# Mutating a minibinder against AmmeMemoRadiSam system protein A

The target is AmmeMemoRadiSam system protein A, a bacterial protein, and the sequence used here may be a single domain of it.

Target sequence: MKGNSPHVKWAWTVLESFIIQGVYPDIPGSLSTELTSKKAGCFVTLHKKNGDLRGCIGTILPTKDTLAEEIRDNAIAAATRDPRFHPLSKEELNDIIISIDVLSEPHECSVDDLDPIKYGVIVEKGWRRGVLLPNLSEVDTIEKQLKIALMKAGISPDEDYKIYRFTAKRYY

The binding site spans several strands and their neighboring loops and helices, mixing nonpolar patches with many charged side chains. The binder is a 74-residue miniprotein.

Starting binder sequence: MIRLKVEAEANQEEMDKFMEKLIELLKEFFEKLKELGFDELIVEFKLYVDGKLRAFELIFNDRGLRPREYPDLR

Modelled complex:
């Protein structure tokens, strides 16, 4: 069972090719035009079937010409370069579920423009950055959303920092 | 493509100074890499700031400088 969306199906193809065979797959001509004609940042998330997080890496702004390429690189990164986890083994592939968030372009905003259900948030000061996706469990107030994002970034609430918001559409 | 890995440890003030300068120098370095025919530089950061890990990547290519990172998914 390899997901319902072309996004997640493509991510599975990438991971099976990379993890099992060591091959960085070319973009097939048969992929949905949604993947091959769209440019966006995305996050690839791996969970174990029991619900535990296994990896999540992504890009806020697109780094590639197509979403297919963005998903390919972020899937590999989520599987092999998330510092919270060891690289995914081929034996683990049977125990994971993939979801993908495709992001809108973020826009600078004020605190009053936030909505933790509708919008993800980015806080930024110089090189320091913290990102939360929208609609996260237990992150139901602007105060909680900002507190967590700032803590992730290592930014004190007393500092001058920039805030951006974005939307994300999740695919399974 | 070049993948560079940077691991460093410092307090917050020292890390801010270091990162500001390093990013400036990495932008200049990428311009030289382009002269050699490379179209992308990826820098993996593992930074321990007062003992707390901050990890992310910076991607330098024709679209500019863009981060790759993990969100807090709790």
């Amino acid at each position: 069972m390899k997901g319902n969306s072309p996004h997640v199906k493509w991510a599975w193809t990438v991971l099976e090719s990379f993890i099992i065979q060591g091959v960085y797959p070319d973009i097939p001509g048969s992929l949905s035009t949604e993947l091959t004609s769209k440019k966006a940042g995305c996050f690839v998330t791996l969970h174990k079937k029991n619900g535990d997080l296994r990896g999540c890496i992504g890009t806020i702004l697109p780094t590639k010409d197509t979403l297919a390429e963005e998903i390919r690189d972020n899937a590999i990164a989520a599987a092999t370069r998330d510092p919270r986890f060891h690289p995914l083994s081929k034996e683990e592939l049977n125990d994971i579920i993939i979801s993908i968030d495709v992001l809108s372009e973020p826009h600078e905003c004020s605190v009053d423009d936030l909505d933790p259900i509708k919008y993800g948030v980015i806080v930024e000061k110089g090189w320091r950055r913290g990102v939360l996706l929208p609609n996260l469990s237990e992150v139901d107030t602007i105060e909680k959303q900002l507190k967590i994002a700032l803590m992730k970034a290592g930014i004190s609430p007393d500092e001058d920092y920039k805030i951006y918001r974005f939307t994300a559409k999740r695919y399974y | 493509m070049i993948r560079l890995k940077v691991e460093a440890e410092a307090n917050q003030e020292e890390m801010d100074k270091f990162m500001e300068k390093l990013i400036e120098l990495l932008k200049e370095f990428f311009e030289k890499l382009k002269e050699l025919g490379f179209d992308e530089l990826i820098v993996e950061f593992k930074l321990y700031v007062d003992g707390k890990l901050r990890a992310f990547e910076l991607i330098f290519n024709d679209r500019g400088l863009r981060p790759r990172e993990y969100p807090d998914l709790r």

At the outset, the binder's fourth strand runs along target I57, G58 and T59, while its first helix meets target W127 and R128. Target residues are always marked as such, and all others belong to the binder.

All structures and binding outcomes here come from computation, not from measurement. Each trial mutates the best design so far, called the reference, and is compared with it.

## Trial 1: Q12D+I59H

What happens with an aspartate in the first helix and a histidine in the third strand?

Result: Predicted binding is reduced, so the reference stays. D12 forms a salt bridge with target R128, where Q12 simply rested against it, and H59 touches target T63 as I59 did. The contacts do not explain the loss, though histidine may suit the strand less well than isoleucine.

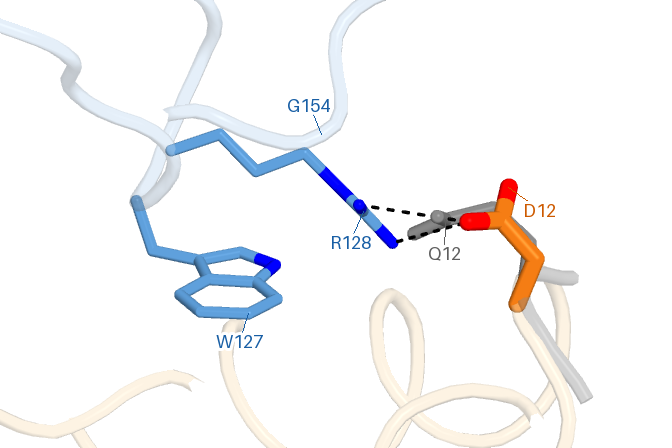
Q12D near target W127, R128 and G154, with the old side chain in gray, the new one in orange and target residues in blue. Throughout, dashed lines are the polar contacts of just the one model drawn; the discussion ignores those that don't recur across predictions.

## Trial 2: L53I+Y70E

How does the binder fare with isoleucine in the third strand and glutamate in the fourth?

Result: Predicted binding is unchanged, and neither mutation is kept. Position 53 makes no lasting contact either way. E70 gives up the tyrosine's packing against target I57 and P83 for salt bridges with target R84 and K152, possibly an even trade.

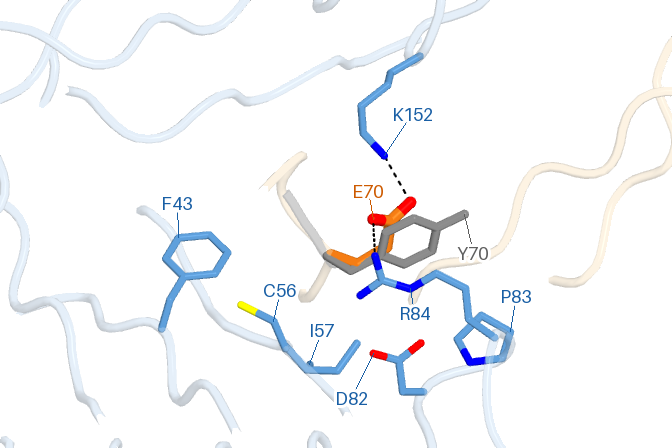
Y70E with target I57, P83, R84 and K152.

## Trial 3: E69I+P71S

What if a fourth-strand glutamate becomes isoleucine and a nearby loop proline becomes serine?

Result: The design is expected to be a stronger binder and becomes the reference. I69 loses the salt bridge to target R129 but keeps the backbone hydrogen bond to target G58. It still lies against target I60 and V131, nonpolar neighbors that plausibly suit isoleucine better.

S71 stays against target F43 and adds backbone hydrogen bonds with target C56 and R84. Unlike proline, serine has a backbone NH to donate, which may extend the pairing between the chains. Either mutation could be behind the gain.

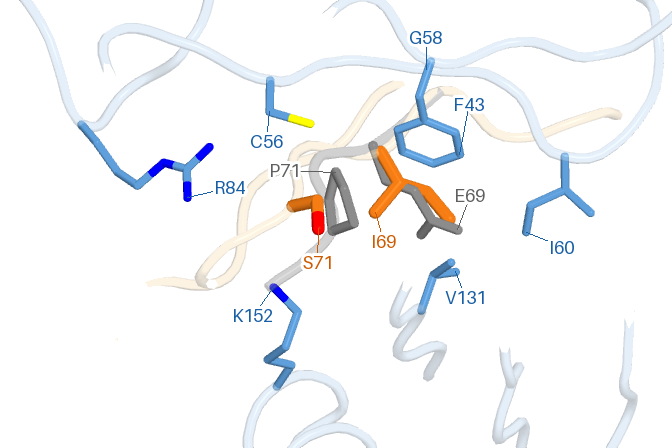
E69I and P71S among target F43, C56, G58, I60, R84 and V131.

## Trial 4: E44G+I69V

Do smaller side chains in the second and fourth strands matter?

Result: The prediction is about level, and the reference stands. G44 loses only a marginal contact with target R81. V69 keeps the bond to target G58 and the contact with target V131, while exchanging target I60 for target F43. Valine, also branched and nonpolar, seems an adequate substitute.

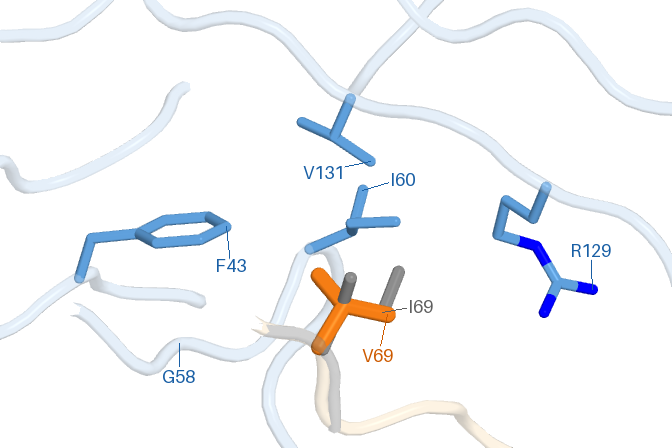
I69V beside target F43, G58, I60 and V131.

## Trial 5: E44G+L58F

What does the same glycine do alongside a phenylalanine in the third strand?

Result: There is no predicted gain or loss, and the pair is dropped. L58 only grazes target R129, and the larger F58 merely brushes target W127 and R129. Both mutated positions appear peripheral to the interface.

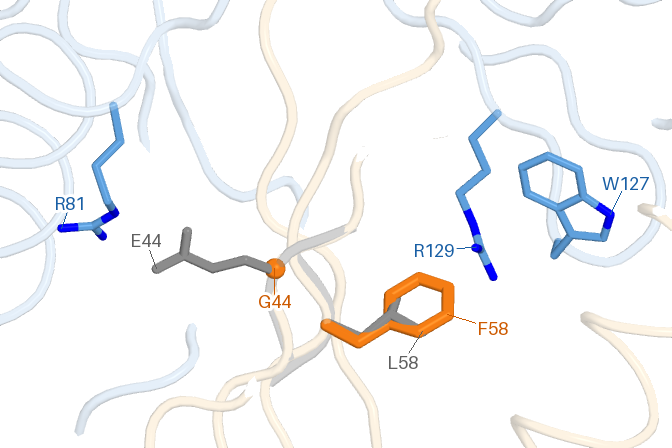
L58F and E44G with target R81, W127 and R129.

## Trial 6: R54H+E57V

What follows from replacing two charged residues in the third strand?

Result: The predicted loss is large, and the reference stays. H54 settles against target W127, which R54 only skimmed. V57 loses the salt bridge to target R81 and finds no steady contact in its place. That broken charge pair is the likelier cause, although the mutations are not tested separately.

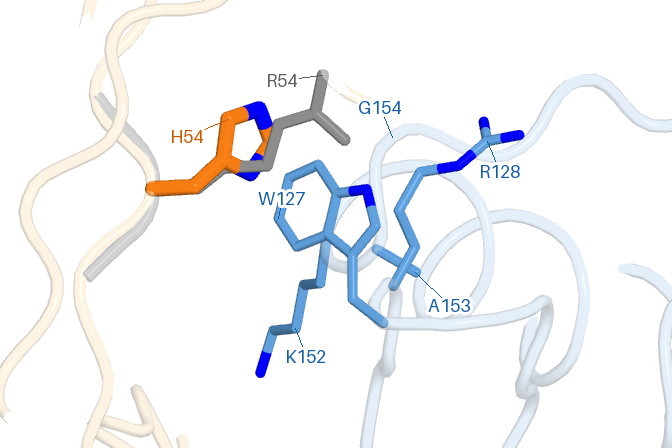
R54H near target W127, K152, A153 and G154.

## Trial 7: R3A+R54N

What if arginines in the first and third strands become alanine and asparagine?

Result: Predicted binding is essentially unchanged, so neither is carried forward. A3 removes a positive charge near target R81, while N54 contacts target W127 and hydrogen bonds to the backbone of target A153. These attractive-looking changes bring no net benefit. R54 does appear replaceable, which adds to the suspicion of E57V in trial 6.

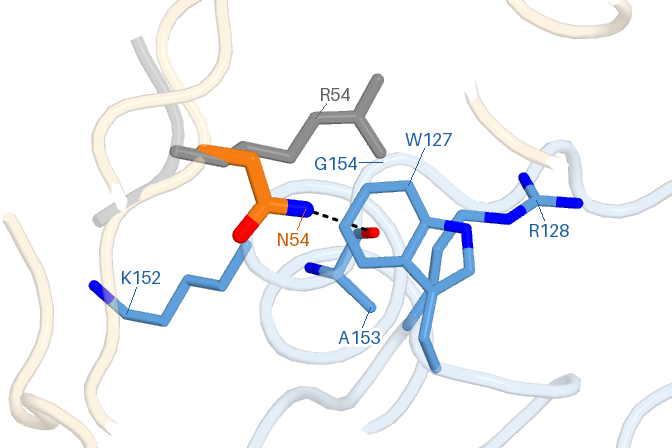
R54N near target W127, K152, A153 and G154.

## Trial 8: E40A+I59L

How do alanine in the second strand and leucine in the third affect the design?

Result: It comes out behind in the prediction and is set aside. A40 cannot make the glutamate's salt bridge with target K64, while L59 still touches target T63. The lost bridge is a plausible cause, but both trials that replace I59 lose ground, so its shape may matter too.

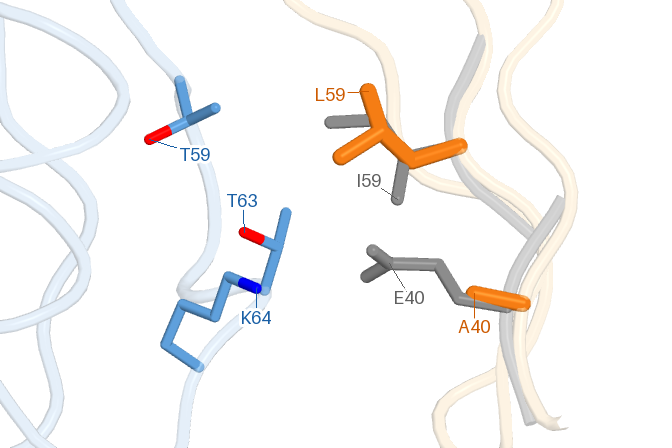
I59L and E40A with target T59, T63 and K64.

## Trial 9: P67D+R68Q

What comes of placing aspartate and glutamine side by side in the fourth strand?

Result: The pair is expected to hurt, and the reference holds. D67 adds a salt bridge with target R129. Q68 preserves the packing against target I57 and T59 and the hydrogen bond to target N74, while removing a like charge near target R81. These contacts look favorable and leave the loss unexplained.

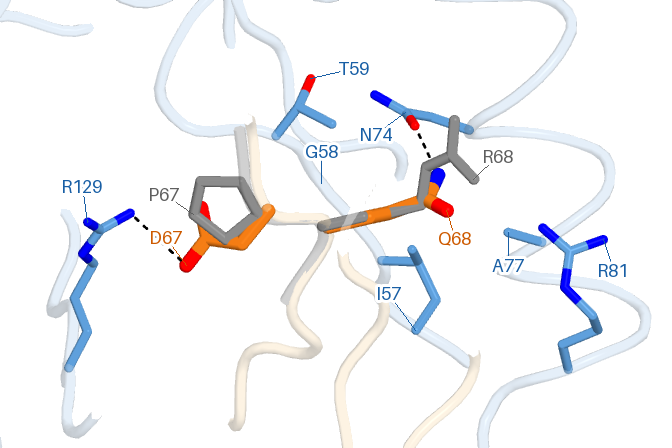
R68Q and P67D with target I57, T59, N74, R81 and R129.

## Trial 10: R68Y+Y70L

How does the fourth strand respond to tyrosine at 68 and leucine at 70?

Result: This is expected to be a much weaker binder, and it is not kept. Y68 still reaches target I57, T59 and N74. L70 retains target I57 and P83 but loses target R84, which Y70 touches in the reference. Next door, S71 loses its backbone hydrogen bonds with target C56 and R84, suggesting that the mutations shift the end of the strand.

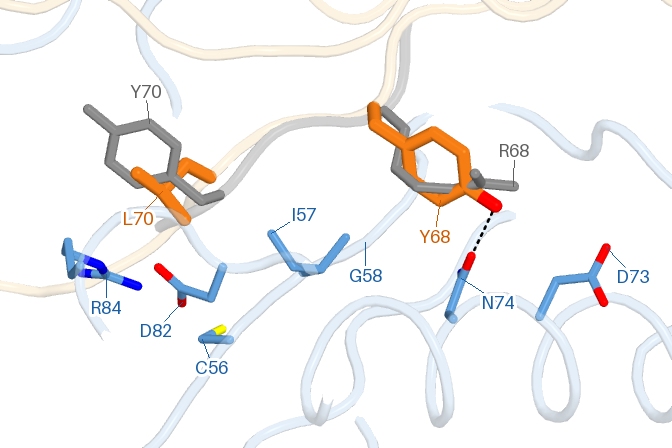
R68Y and Y70L among target C56, I57, G58, N74 and R84.

## Trial 11: P67Y+Y70P

What if the fourth strand's proline and tyrosine trade places?

Result: Predicted binding is improved, making this the new reference. Y67 keeps the contact with target R129 and adds a hydrogen bond to the backbone of target W127. P70 lies against target I57 and P83 but no longer touches target R84. The new bond may help, as may proline's rigidity at 70, but their contributions cannot be separated.

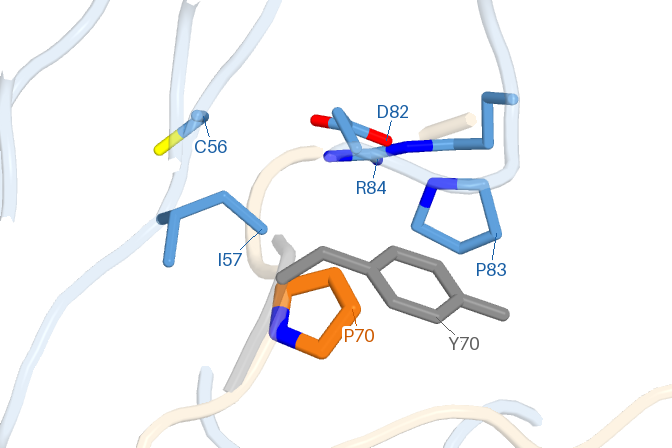
Y70P beside target I57, P83 and R84.

## Trial 12: M19L+R68I

What is the effect of leucine in the first helix and isoleucine in the fourth strand?

Result: The outcome is a predicted loss, and both are discarded. L19 meets target W127 just as methionine did. I68 keeps only target T59, losing the contact with target I57 and the hydrogen bond to target N74, probably because it is short and has no polar tip.

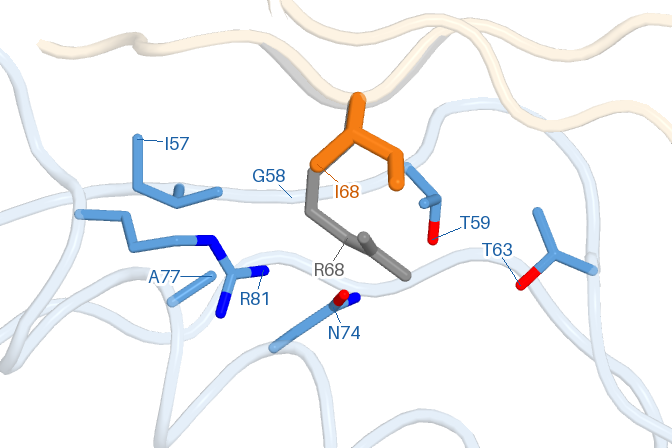
R68I with target I57, T59, N74 and R81.

## Trial 13: R63K+D72G

How do a lysine and a glycine in separate binder loops play out?

Result: The design comes out ahead in the prediction and takes over as the reference. K63 keeps the salt bridge to target D65 and the packing against target T63 and K64. It loses a hydrogen bond to the backbone of target K64, but also avoids arginine's close approach to the positive target K39.

G72 gives up contact with target L53 and C56 while retaining its backbone hydrogen bond to target K152. Less repulsion or a more flexible loop could account for the gain.

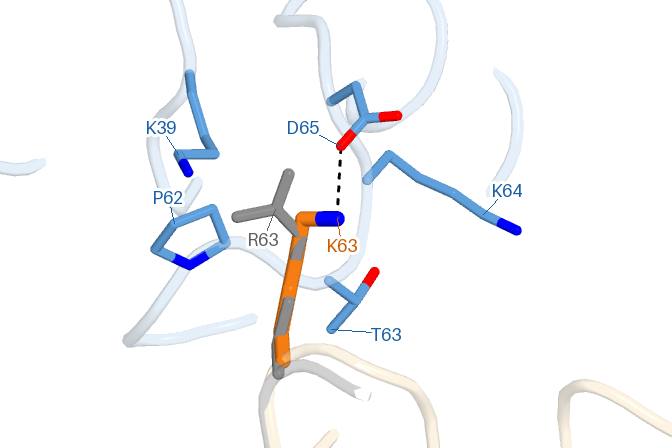
R63K near target K39, T63, K64 and D65.

## Trial 14: E44Q+Y67E

What if the second strand loses a negative charge and the fourth gains one?

Result: Predicted binding holds steady, and the reference is retained. Q44 remains at the fringe of target R81. E67 replaces the tyrosine's packing and its hydrogen bond to target W127 with a salt bridge to target R129, which may compensate.

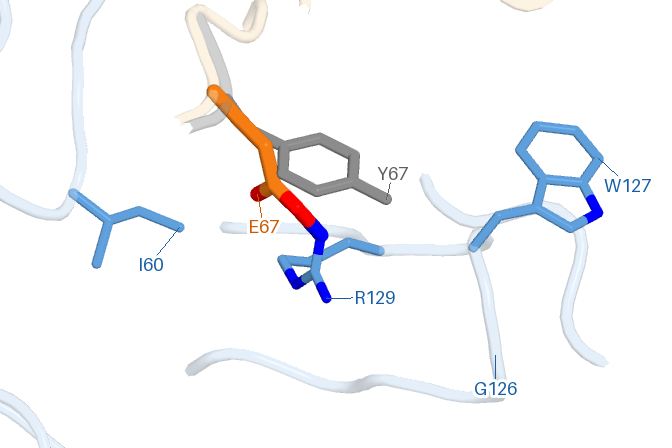
Y67E with target I60, G126, W127 and R129.

## Trial 15: F56W+Y67H

Does it matter which aromatic rings occupy these third- and fourth-strand positions?

Result: The pair is expected neither to help nor to hurt, and is not adopted. W56 sits against target W127 as F56 did. H67 stays against target R129 and hydrogen bonds to it instead of to target W127, so position 67 seems to accept several polar arrangements.

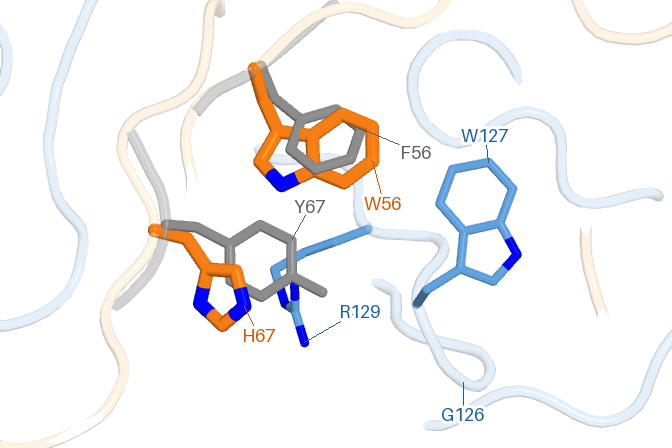
Y67H and F56W beside target G126, W127 and R129.

## Trial 16: M19L+R74G

What happens when the first-helix leucine is paired with a glycine at the binder's C-terminus?

Result: The prediction is about the same, leaving the reference in place. L19 again contacts target W127. G74 keeps a backbone hydrogen bond to target R84 but loses target K152 and F85, contacts that appear dispensable. Since M19L is tolerated here, R68I is the likelier source of the loss in trial 12.

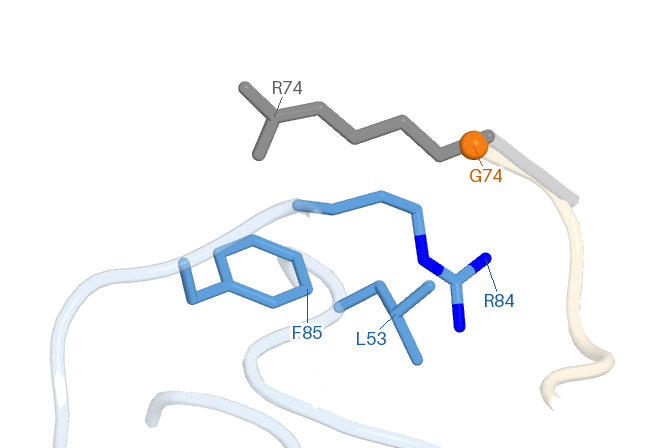
R74G with target L53, R84 and F85.

## Trial 17: Q12M+I69L

How do methionine in the first helix and leucine in the fourth strand compare with the reference?

Result: Predicted binding is unchanged, and neither is kept. M12 rests against target R128 like the glutamine before it. L69 moves from target F43 and V131 to target I60, keeping the contact with target R129 and the backbone bond to target G58. The exact nonpolar shape here seems to matter little.

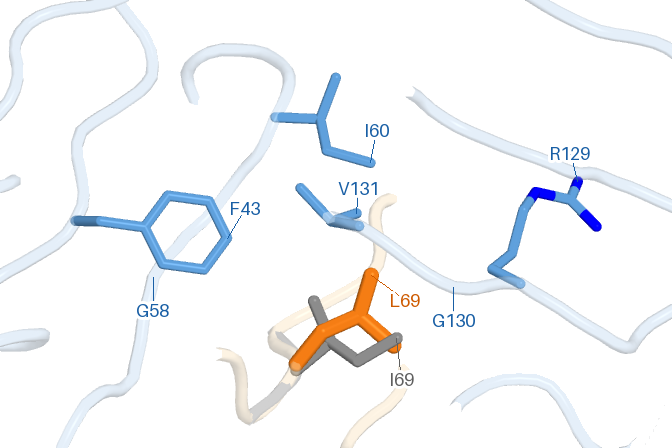
I69L among target F43, G58, I60, R129 and V131.

## The final design

The best design is the one from trial 13, carrying R63K+P67Y+I69 in place of E69, together with Y70P+P71S+D72G. It is expected to be a far stronger binder than the start, and its interface is predicted with confidence.

Final binder sequence: MIRLKVEAEANQEEMDKFMEKLIELLKEFFEKLKELGFDELIVEFKLYVDGKLRAFELIFNDKGLRYRIPSGLR

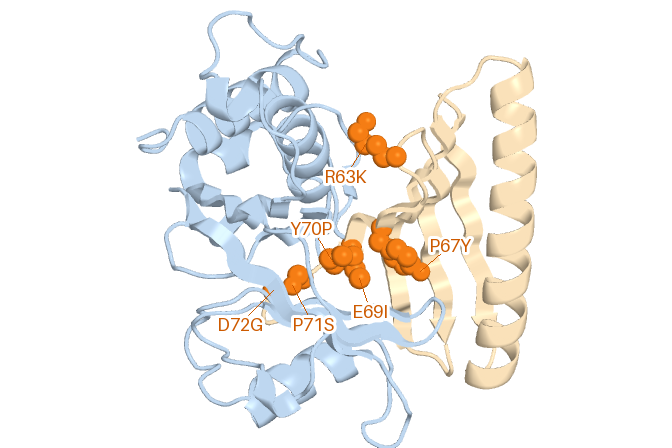
The whole final complex, with the target in pale blue, the binder in pale orange and side chains that differ from the start as orange spheres.

## What this target wants from a binder

The predictions favor a fourth strand and adjoining loop that pair backbone to backbone with target G58 and C56. Along this stretch, they favor a side chain capable of polar contacts at 67, arginine at 68 reaching target N74, and a branched nonpolar residue at 69. Proline, serine and glycine follow at 70 to 72, though each arrived with a partner mutation and none has sole credit.

Around this core, the modelled interface matches charges: E57 with target R81, E40 with target K64, K63 with target D65, and D16 with target R128. Nonpolar M15, M19, L47 and F56 gather around target W127, and L73 lies against target L132, L136, V139 and I148.

The changes to avoid are removing the acids at 40 and 57, replacing I59 or R68, and disturbing the backbone bonds at 71, all of which accompany predicted losses. Extra salt bridges are no shortcut, since none of the trials that add one improves predicted binding.